Mutating a minibinder against a Halobacteriales NUDIX hydrolase

The site on this NUDIX hydrolase from Halobacteriales posed the problem of covering a mixed surface: β-strands bearing aromatic and small nonpolar side chains, with charged residues and aromatic loops alongside. A binder had to bury the greasy parts while leaving the polar groups either paired or exposed to water. Nothing was tested at the bench, and every structure and effect on binding below was computed.

The target sequence, possibly a single domain of the enzyme: MTGEADGDPRSVAAADLADPPADAGADWTRLDTEVVWENPYFSAGYDEYRQPDGAVSRYYWIDPGDFVAVVAETADGDVVLLDQYDARLDRSLLTVPGGAVDDGESFVEAGVRELREETGFRADEAELLEVFEPTAWTRMRQGVVYATDLEPGAPDREGGEDIEMYAVPAEEAVAAVRSREVPFAASLVSLLVARDEGLL

The starting design, a helical minibinder of 85 residues: MSRLEELLEELRELVDELEEGLEERDPEFQKRYRFLKMMHDDIEAAEAAGTLTFRERMNHQGVLQFAIQMLRALQEFGSDPPPFF

This is the structural model for those sequences.
Amino acid sequence: MTGEADGDPRSVAAADLADPPADAGADWTRLDTEVVWENPYFSAGYDEYRQPDGAVSRYYWIDPGDFVAVVAETADGDVVLLDQYDARLDRSLLTVPGGAVDDGESFVEAGVRELREETGFRADEAELLEVFEPTAWTRMRQGVVYATDLEPGAPDREGGEDIEMYAVPAEEAVAAVRSREVPFAASLVSLLVARDEGLL
Amino acid sequence: MSRLEELLEELRELVDELEEGLEERDPEFQKRYRFLKMMHDDIEAAEAAGTLTFRERMNHQGVLQFAIQMLRALQEFGSDPPPFF
């Protein structure tokens, strides 16, 4: 049965929430871990747990590795956005540059590389603003990199895809992404993080 | 019908389609199929039992969409489908 909260939340100060409960997960036992599917792009499998009530369940996961999103700002105060059709979603996505973090790369290194590959811009300055986990069912971290001092160059894009590249005033970038029917979350979160840091 | 129920129904149909001739496929195809079918069956059982929290239902929607995409890829390309990301 429960563990059920009494439905009356504790009044606390935000500072008191920095540390998680010391006994988190204590009544859960991982019985097994299986990697069932593996290729260069992802692994997938499950953990088998005994839950607090004694039930045994499988918790499925997908590990596509880590990803980076790049908030790149030009000397003119514009943010670089891309527009590209995504066949999996059957719509055009308005995004920041980004992609997978390669083995051995930091988030900053991956961000600078992805920016150059997709846009041709080489960033002379870049910093990691945030790392977050988008979902509980993926083994994936998303890094947010802020990149400046951009020098133009030739992109190195895969395929013959139609990619539109825009320079949008930094103060309008969040609104631009939000104007789409279903904003792409990694881009929206990355722009919001940069804005919260006072950079946009 | 809830979004989770719609995904389970779609995945059930695909699982049934791929079961025809499964034993004629290579062992890696069969392993991948069985993994995705087990995932479907586990989530379907949990939904039927009525024990899922809101957050669990949302996470299961993501996992089911992955399973559907992967079964379609298995159907089209066999046991080594192209990347999705």

At the start, binder helix 2 lay across the target's strands. Its Lys31 met target Val36, its Arg32 and Leu36 met Trp37, and its Phe35, Met38, Met39 and Asp42 gathered around Tyr60. Binder helix 3 reached target Trp137, Ile62, Phe42 and Trp37, and the binder's C-terminal loop touched Tyr41, Pro64 and Phe67. A script chose the mutations, all in the binder. Each variant was built on and compared with the working design, meaning the best one up to that point.

Variant 1. Relative to the working design, D42E was predicted to bind worse. Binder Asp42, on helix 2, had formed a salt bridge with target Arg58 and a hydrogen bond to target Tyr60, while also resting against that tyrosine. Glutamate kept both polar interactions but lost the close packing. Since the charge was unchanged, the likely fault was length: an extra methylene adds flexibility and may have spoiled a snug fit. Asp42 stayed.

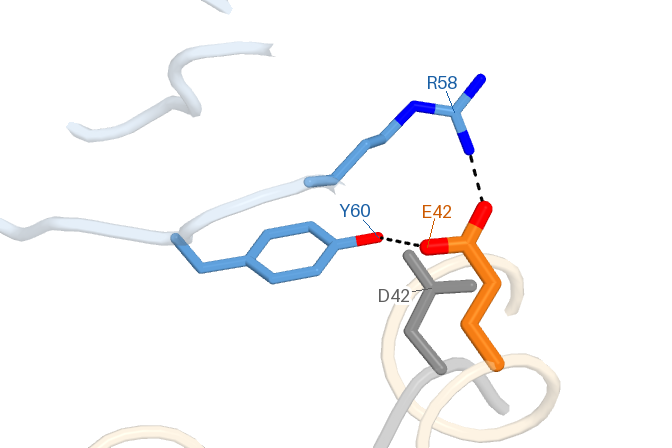
D42E beside target Arg58 and Tyr60, with the old side chain in gray, the new one in orange and target residues in blue. Only one of the repeated predictions is pictured each time, with dashes for its possible hydrogen bonds; the discussion ignores those that don't recur across predictions.

Variant 2. With N59V, the modeled association with the target seemed to hold. Binder Asn59, on helix 3, leaned on the target's loop residue Trp137, and valine did likewise. Elsewhere, binder Phe35 picked up a contact with target Tyr46. Trading an amide for a nonpolar branch brought no clear benefit, which suggested that this contact depended little on polarity. The mutation was not kept.

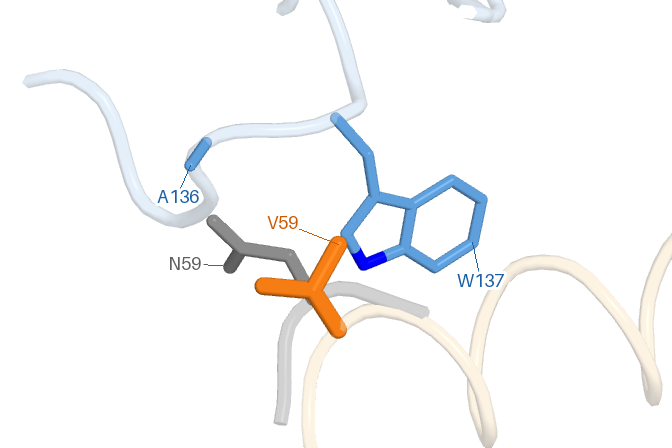
N59V with target Ala136 and Trp137.

Variant 3. Looked at F35G/F66H/M70F. The predicted call was greatly reduced binding, and the binder could no longer be placed reliably. Binder Phe35 had covered target Val36, Ala44, Gly45 and Tyr60, a patch where small residues leave room for a ring. On helix 3, Phe66 had met target Phe42 and Ile62, and Met70 had met Trp37 and Phe42. Glycine removed a ring and tends to loosen helices, histidine added polarity, and phenylalanine stiffened a flexible contact. Any of these could have done the damage, and all were discarded.

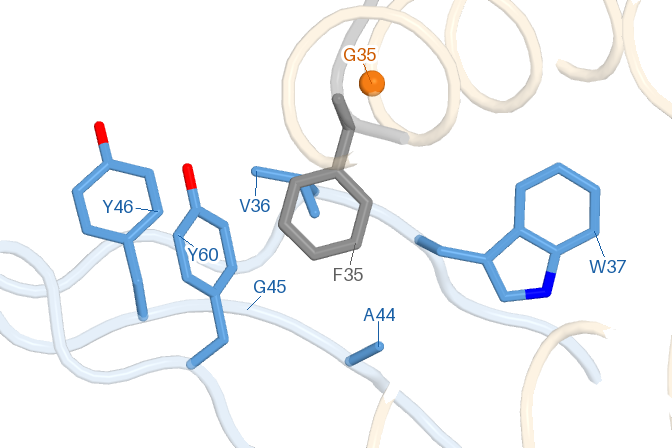
F35G with target Val36, Trp37, Ala44, Gly45, Tyr46 and Tyr60.

Variant 4. Once R32M/L36M/D42N was in the sequence, the computed affinity was much lower. Binder Arg32 and Leu36 had both lain against target Trp37, while Asp42 had paired with target Arg58. No trustworthy arrangement of the new complex emerged, so its contacts could not be read. Asparagine has roughly the shape of aspartate without the charge, making loss of the salt bridge a plausible cause, though the methionines could not be cleared. The working design stood.

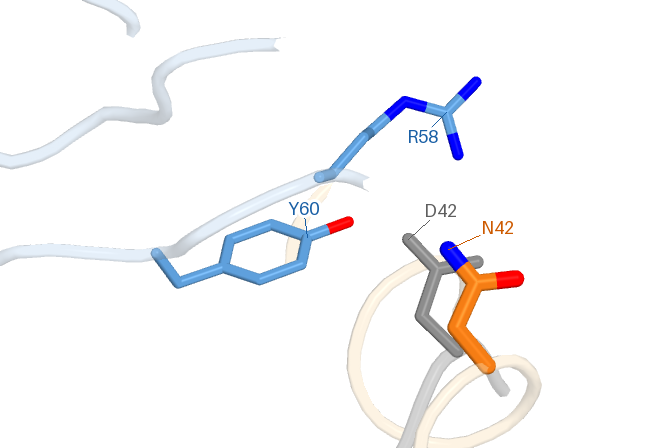
D42N with target Arg58 and Tyr60, the variant laid onto the earlier design's pose.

Variant 5. What was modeled here was M38Y/E56H/M70A, and it appeared to impair binding severely. Binder Met38 had fitted among target Tyr46, Arg58 and Tyr60, and Met70 had bridged target Trp37 and Phe42. Glu56, on helix 3, had only grazed target Tyr59. The variant's position on the target was uncertain. A rigid tyrosine may have crowded the space that methionine could bend into, and alanine may have left a gap by the aromatic rings, but neither was tested alone. None of the three was retained.

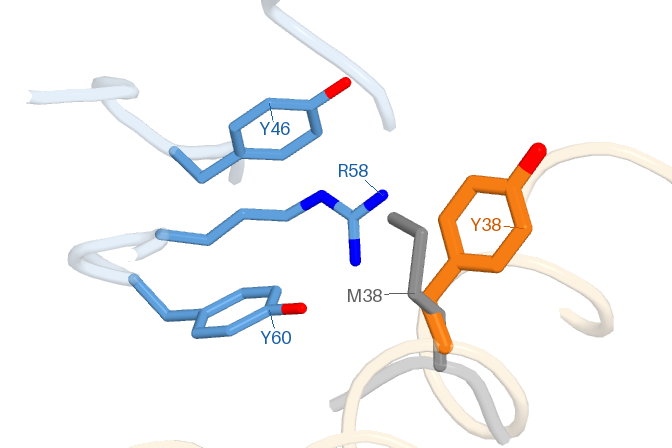
M38Y with target Tyr46, Arg58 and Tyr60.

Variant 6. R32E/F84L/F85Y against the target was predicted to be strongly unfavorable. Binder Glu32 still touched target Trp37, despite the reversed charge. In the tail, Phe84 had merely brushed target Arg88, whereas Leu84 made a backbone hydrogen bond to it and took up the contacts with Pro64 and Phe67 that Phe85 had held. Tyr85 reached target Phe67, Met140 and Phe184. The binder shifted, however. Although Phe35 and Arg55 found new contacts, its Lys31, Leu36 and Met38 came away from target Val36, Trp37 and Tyr46, respectively. A more engaged tail evidently did not make up for the other changes, and the variant was dropped.

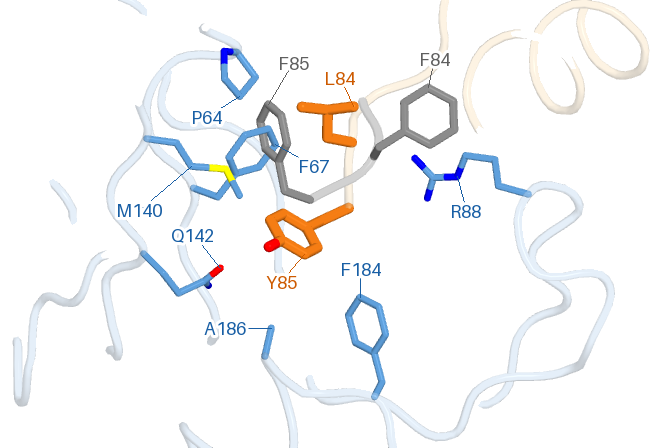
F85Y and F84L with target Pro64, Phe67, Arg88, Met140, Gln142, Phe184 and Ala186, the old binder laid onto the new pose.

Variant 7. Relative to the working design, R32F/L74F/F84Y was expected to bind worse. Binder Phe32 kept the arginine's contact with target Trp37 and added Phe42. Tyr84 settled against target Pro64, with a backbone hydrogen bond to Arg88. On helix 3, though, Phe74 failed to hold the contact that Leu74 had made with Trp37. The binder moved again: Lys31 and Phe35 gained Trp37 while Leu36 lost it, and Phe35 left target Gly45. The added rings seemed to rearrange the packing without improving it, and were not carried forward.

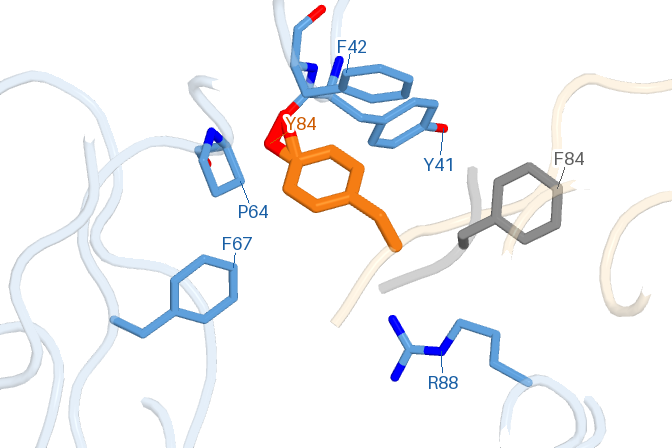
F84Y with target Tyr41, Phe42, Pro64, Phe67 and Arg88.

Variant 8. With M38F/D42G/L74F, the predicted association deteriorated sharply, leaving no dependable binding geometry. Binder Met38 and Asp42, a helical turn apart, had shared target Arg58 and Tyr60, and Leu74 had touched target Trp37. Glycine could offer no salt bridge, and the phenylalanines demanded more room. This echoed the earlier losses involving each of these positions, without showing which mattered most here. The variant was set aside.

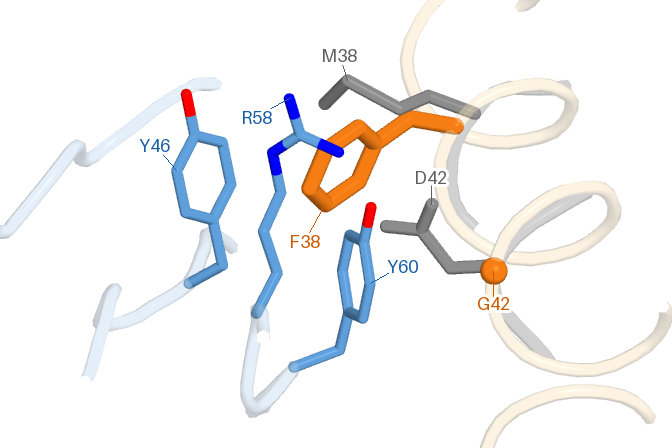
M38F and D42G with target Tyr46, Arg58 and Tyr60, the variant laid onto the earlier design's pose.

Variant 9. Looked at L36I. The predicted call was essentially no change in binding. Isoleucine lay against target Trp37 as binder Leu36 had, so the indole apparently accepted either branching pattern. Nearby, binder Arg32 gained a hydrogen bond to the backbone of target Glu38, while binder Leu74 slipped off Trp37. These changes may have offset each other. Leu36 remained.

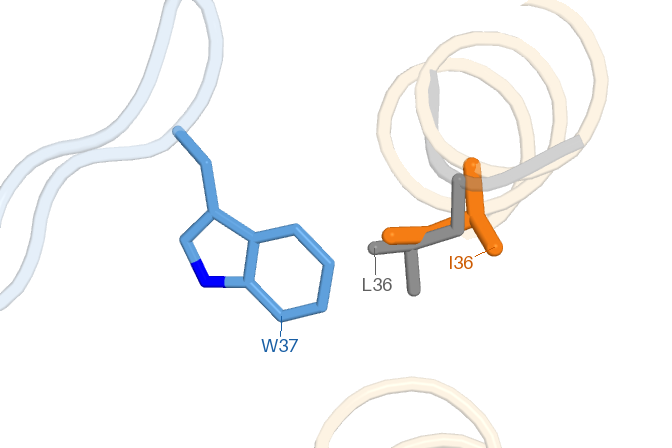
L36I with target Trp37.

Variant 10. Once E56R was in the sequence, the computed affinity was about the same. Binder Glu56 had hardly reached target Tyr59, and the longer arginine lay properly against it. Neither the added contact nor the charge reversal made a clear difference, as might be expected at the rim of an interface where water screens charges. The working design kept Glu56.

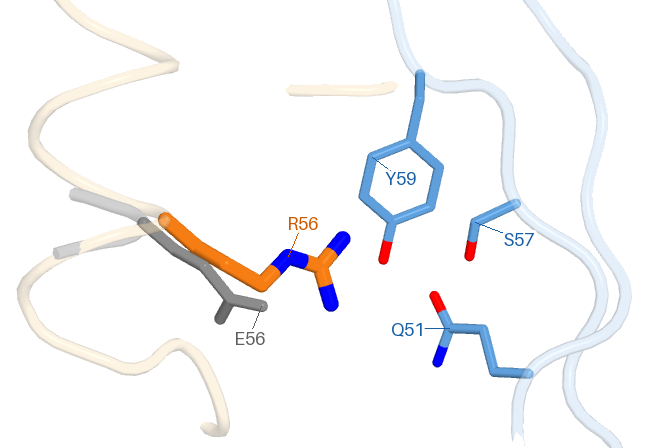
E56R with target Gln51, Ser57 and Tyr59.

Variant 11. What was modeled next was V63L, and it appeared to enhance binding. Binder Val63, on helix 3, had touched only target Trp137. Leucine preserved that contact and extended to target Tyr60, the ring already surrounded by helix 2. Binder Phe35 also gained target Tyr46, although that had happened with N59V to no clear benefit. The better explanation was that a longer nonpolar side chain filled space between the aromatics, perhaps helped by leucine's preference for helices. The V63L variant became the working design.

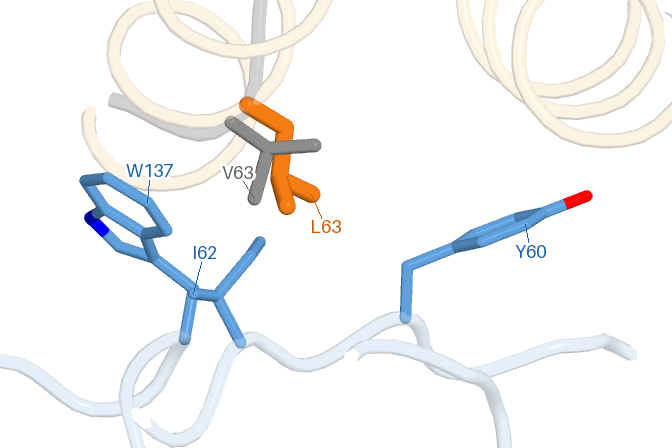
V63L with target Tyr60, Ile62 and Trp137.

Variant 12. M39Y against the target was computed to be unfavorable. Binder Met39, on helix 2, had rested on target Tyr60, and the new tyrosine did too. Binder Leu63 gained target Ile62, but the hydrogen bond from the backbone of binder Met38 to Tyr60 was lost. The stiff, bulky ring probably disturbed the seating of Tyr60, where methionine could adapt. Met39 was retained.

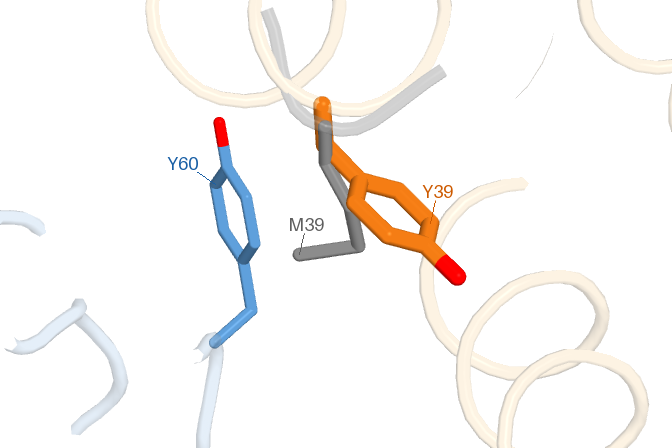
M39Y with target Tyr60.

Variant 13. Relative to the working design, D42Q/P83Y/F85Q was predicted to bind far worse. Binder Gln42 hydrogen-bonded to target Ser57 and the backbone of Arg58, and lay against Arg58 and Tyr60. It lacked aspartate's salt bridge and hydrogen bond to Tyr60, and the Met38 backbone bond to Tyr60 also disappeared. In the tail, Tyr83 spread beyond proline's partner, target Tyr41, to Asn39 and Phe42. Phe85 by now only skimmed target Arg88, and Gln85 was similarly marginal. Neutral hydrogen bonds may have been a poor substitute for the ion pair, though the tail mutations could also have contributed. Nothing was carried forward.

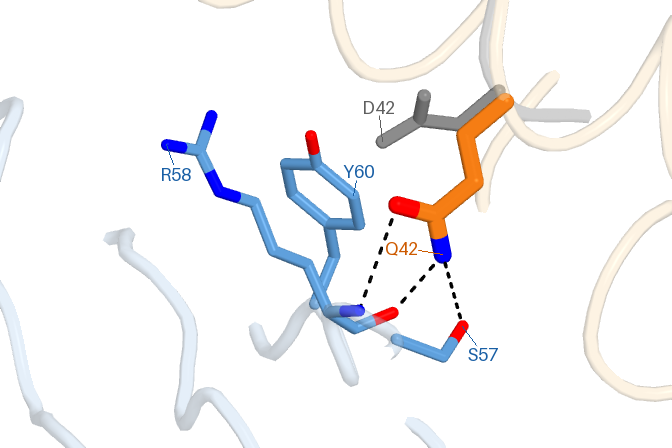
D42Q with target Ser57, Arg58 and Tyr60.

Variant 14. With N59D, the modeled association seemed to stay level. Aspartate sat against target Trp137 just as binder Asn59 had. Amide, valine and carboxylate had now all been tolerated here, suggesting a partly exposed position that accepted small side chains of quite different chemistry. The working design was left as it was.

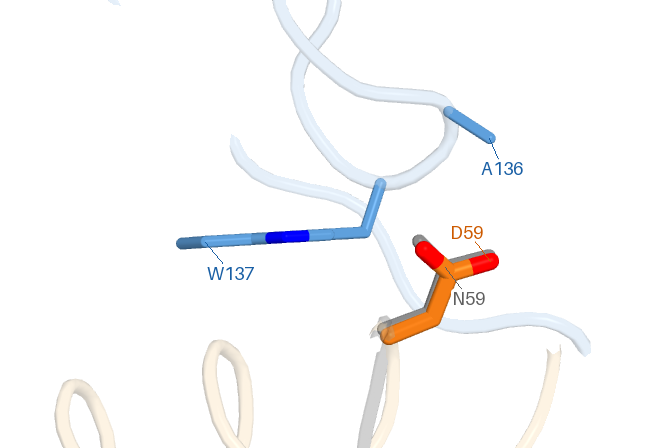
N59D with target Ala136 and Trp137.

Variant 15. Looked at G62F/F66N/P83L. The predicted call was much weaker binding. Binder Gly62, on helix 3, had scarcely met target Trp137, and phenylalanine made real contact with it. Asn66 kept target Ile62 and gained Trp137, but gave up the contact Phe66 had made with Phe42. Leu83 did not hold on to target Tyr41 as proline had. Binder Arg32 gained a hydrogen bond to the target's Glu38 backbone. Putting an amide in place of a ring on a nonpolar patch was a likely cost, but it could not be separated from the other mutations. All were rejected.

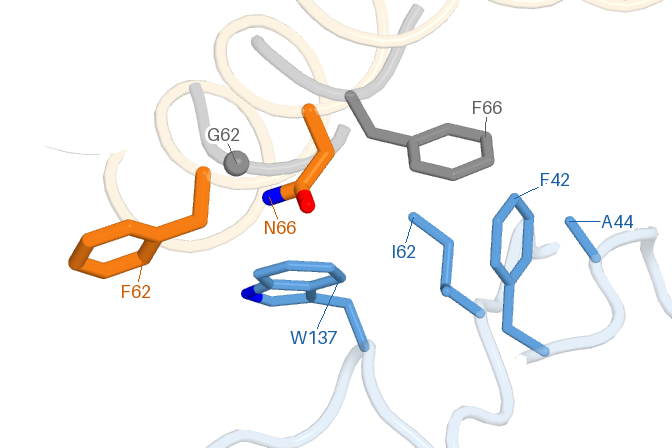
F66N and G62F with target Phe42, Ala44, Ile62 and Trp137.

Variant 16. Once R32H/L36F/L63E was in the sequence, the expected affinity was far lower. Binder His32 and Phe36 both stayed on target Trp37, like the residues they replaced, and binder Phe66 gained target Trp137. Glu63 kept Trp137 but lost Tyr60, the contact that leucine had brought. A carboxylate is costly to bury between aromatic rings, which fitted the earlier result at this position, although the changes by Trp37 may have added to the loss. The working design stood.

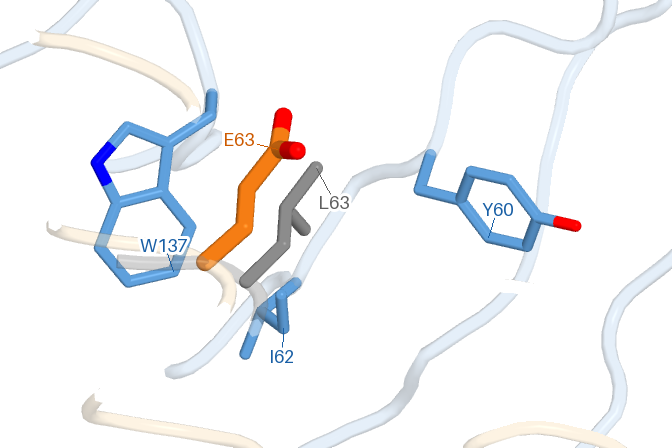
L63E with target Tyr60, Ile62 and Trp137.

Variant 17. What was modeled here was V15L/N59D/Q75K, and it appeared to strengthen binding. Binder positions 15, on helix 1, and 75, on helix 3, had no lasting contact with the target before or after, and Asp59 simply kept Trp137. The differences lay elsewhere. Binder Asp80 formed hydrogen bonds to target Trp37 and Asn39, and Arg32 formed one to the Glu38 backbone, while Phe35 let go of Tyr46. Because N59D alone had been neutral, the gain presumably needed V15L, Q75K or some combination, perhaps through settling the helices and tail. Contacts at the mutated positions did not explain it. All three mutations entered the working design.

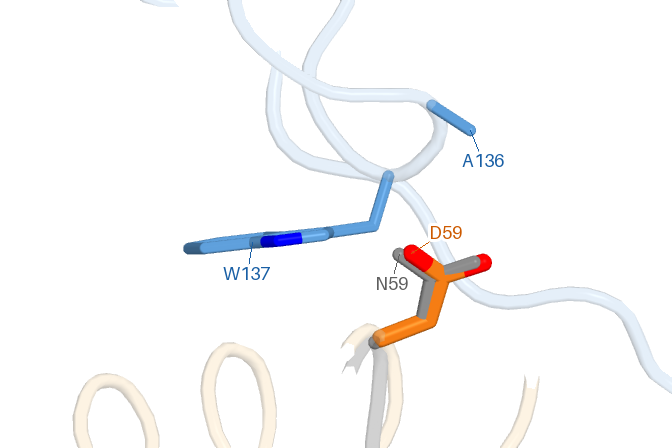
N59D with target Ala136 and Trp137.

Variant 18. P82I against the target had no clear predicted effect. Neither proline nor isoleucine at this position in the binder's tail stayed in touch with the target. Binder Phe35 regained target Tyr46, and Asp80 lost its hydrogen bond to target Asn39. The tail seemed to tolerate losing this proline's rigidity, but with nothing gained overall, Pro82 stayed.

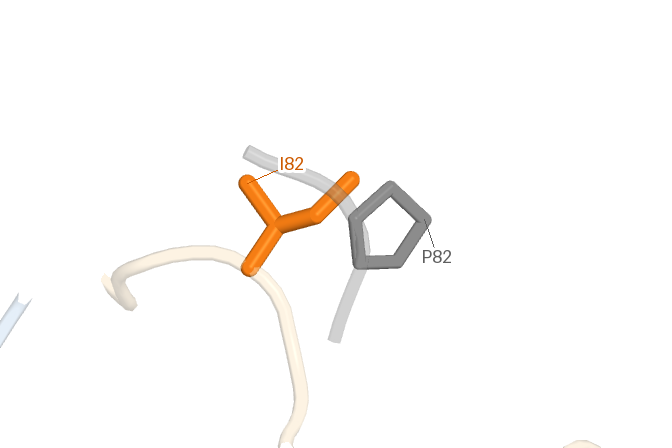
P82I, with no target residue near enough to be drawn.

The best design overall was variant 17, carrying V15L/N59D/V63L/Q75K. It was predicted to bind far better than the starting design, and its interface was modeled with confidence.

The final sequence: MSRLEELLEELRELLDELEEGLEERDPEFQKRYRFLKMMHDDIEAAEAAGTLTFRERMDHQGLLQFAIQMLRALKEFGSDPPPFF

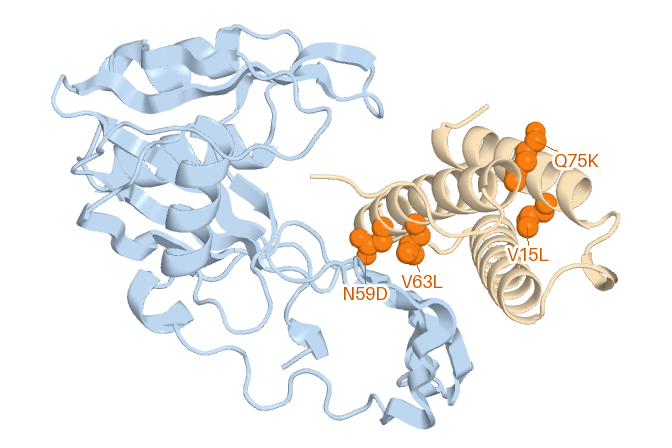
The whole final complex, with the target in pale blue, the binder in pale orange and the side chains that differ from the start as orange spheres.

The predictions favored a binder that closely surrounded target Tyr60. The clearest evidence came from single mutations: at binder position 42, a short aspartate pairing with target Arg58 beat glutamate; at 39, flexible methionine beat tyrosine; and at 63, leucine spanning Tyr60 and Trp137 beat valine. The rest of the nonpolar interface was carried by binder Phe35 over target Val36, Ala44 and Gly45, Met38 beside Tyr46, Phe66 on Phe42 and Ile62, and Arg32, Leu36, Met70 and Leu74 around Trp37. Apart from Leu36, where isoleucine served as well, these were changed only in groups, so their individual importance was less certain. Hydrogen bonds from binder Arg32 and Asp80 to the target's Trp37 to Asn39 stretch accompanied the last gain, while binder positions 56, 59 and 82 tolerated the substitutions tried.

The predictions argued against lengthening Asp42 and, more tentatively, against removing its charge, stripping the ring from 35, or putting polar groups at 63 or 66. Extra aromatic bulk around Tyr60 or Trp37 never came with a predicted gain, and new tail contacts did not rescue variants that disturbed helix 2. What the modeled target favored was well-fitted nonpolar side chains against its rings, with a short acidic one beside Arg58.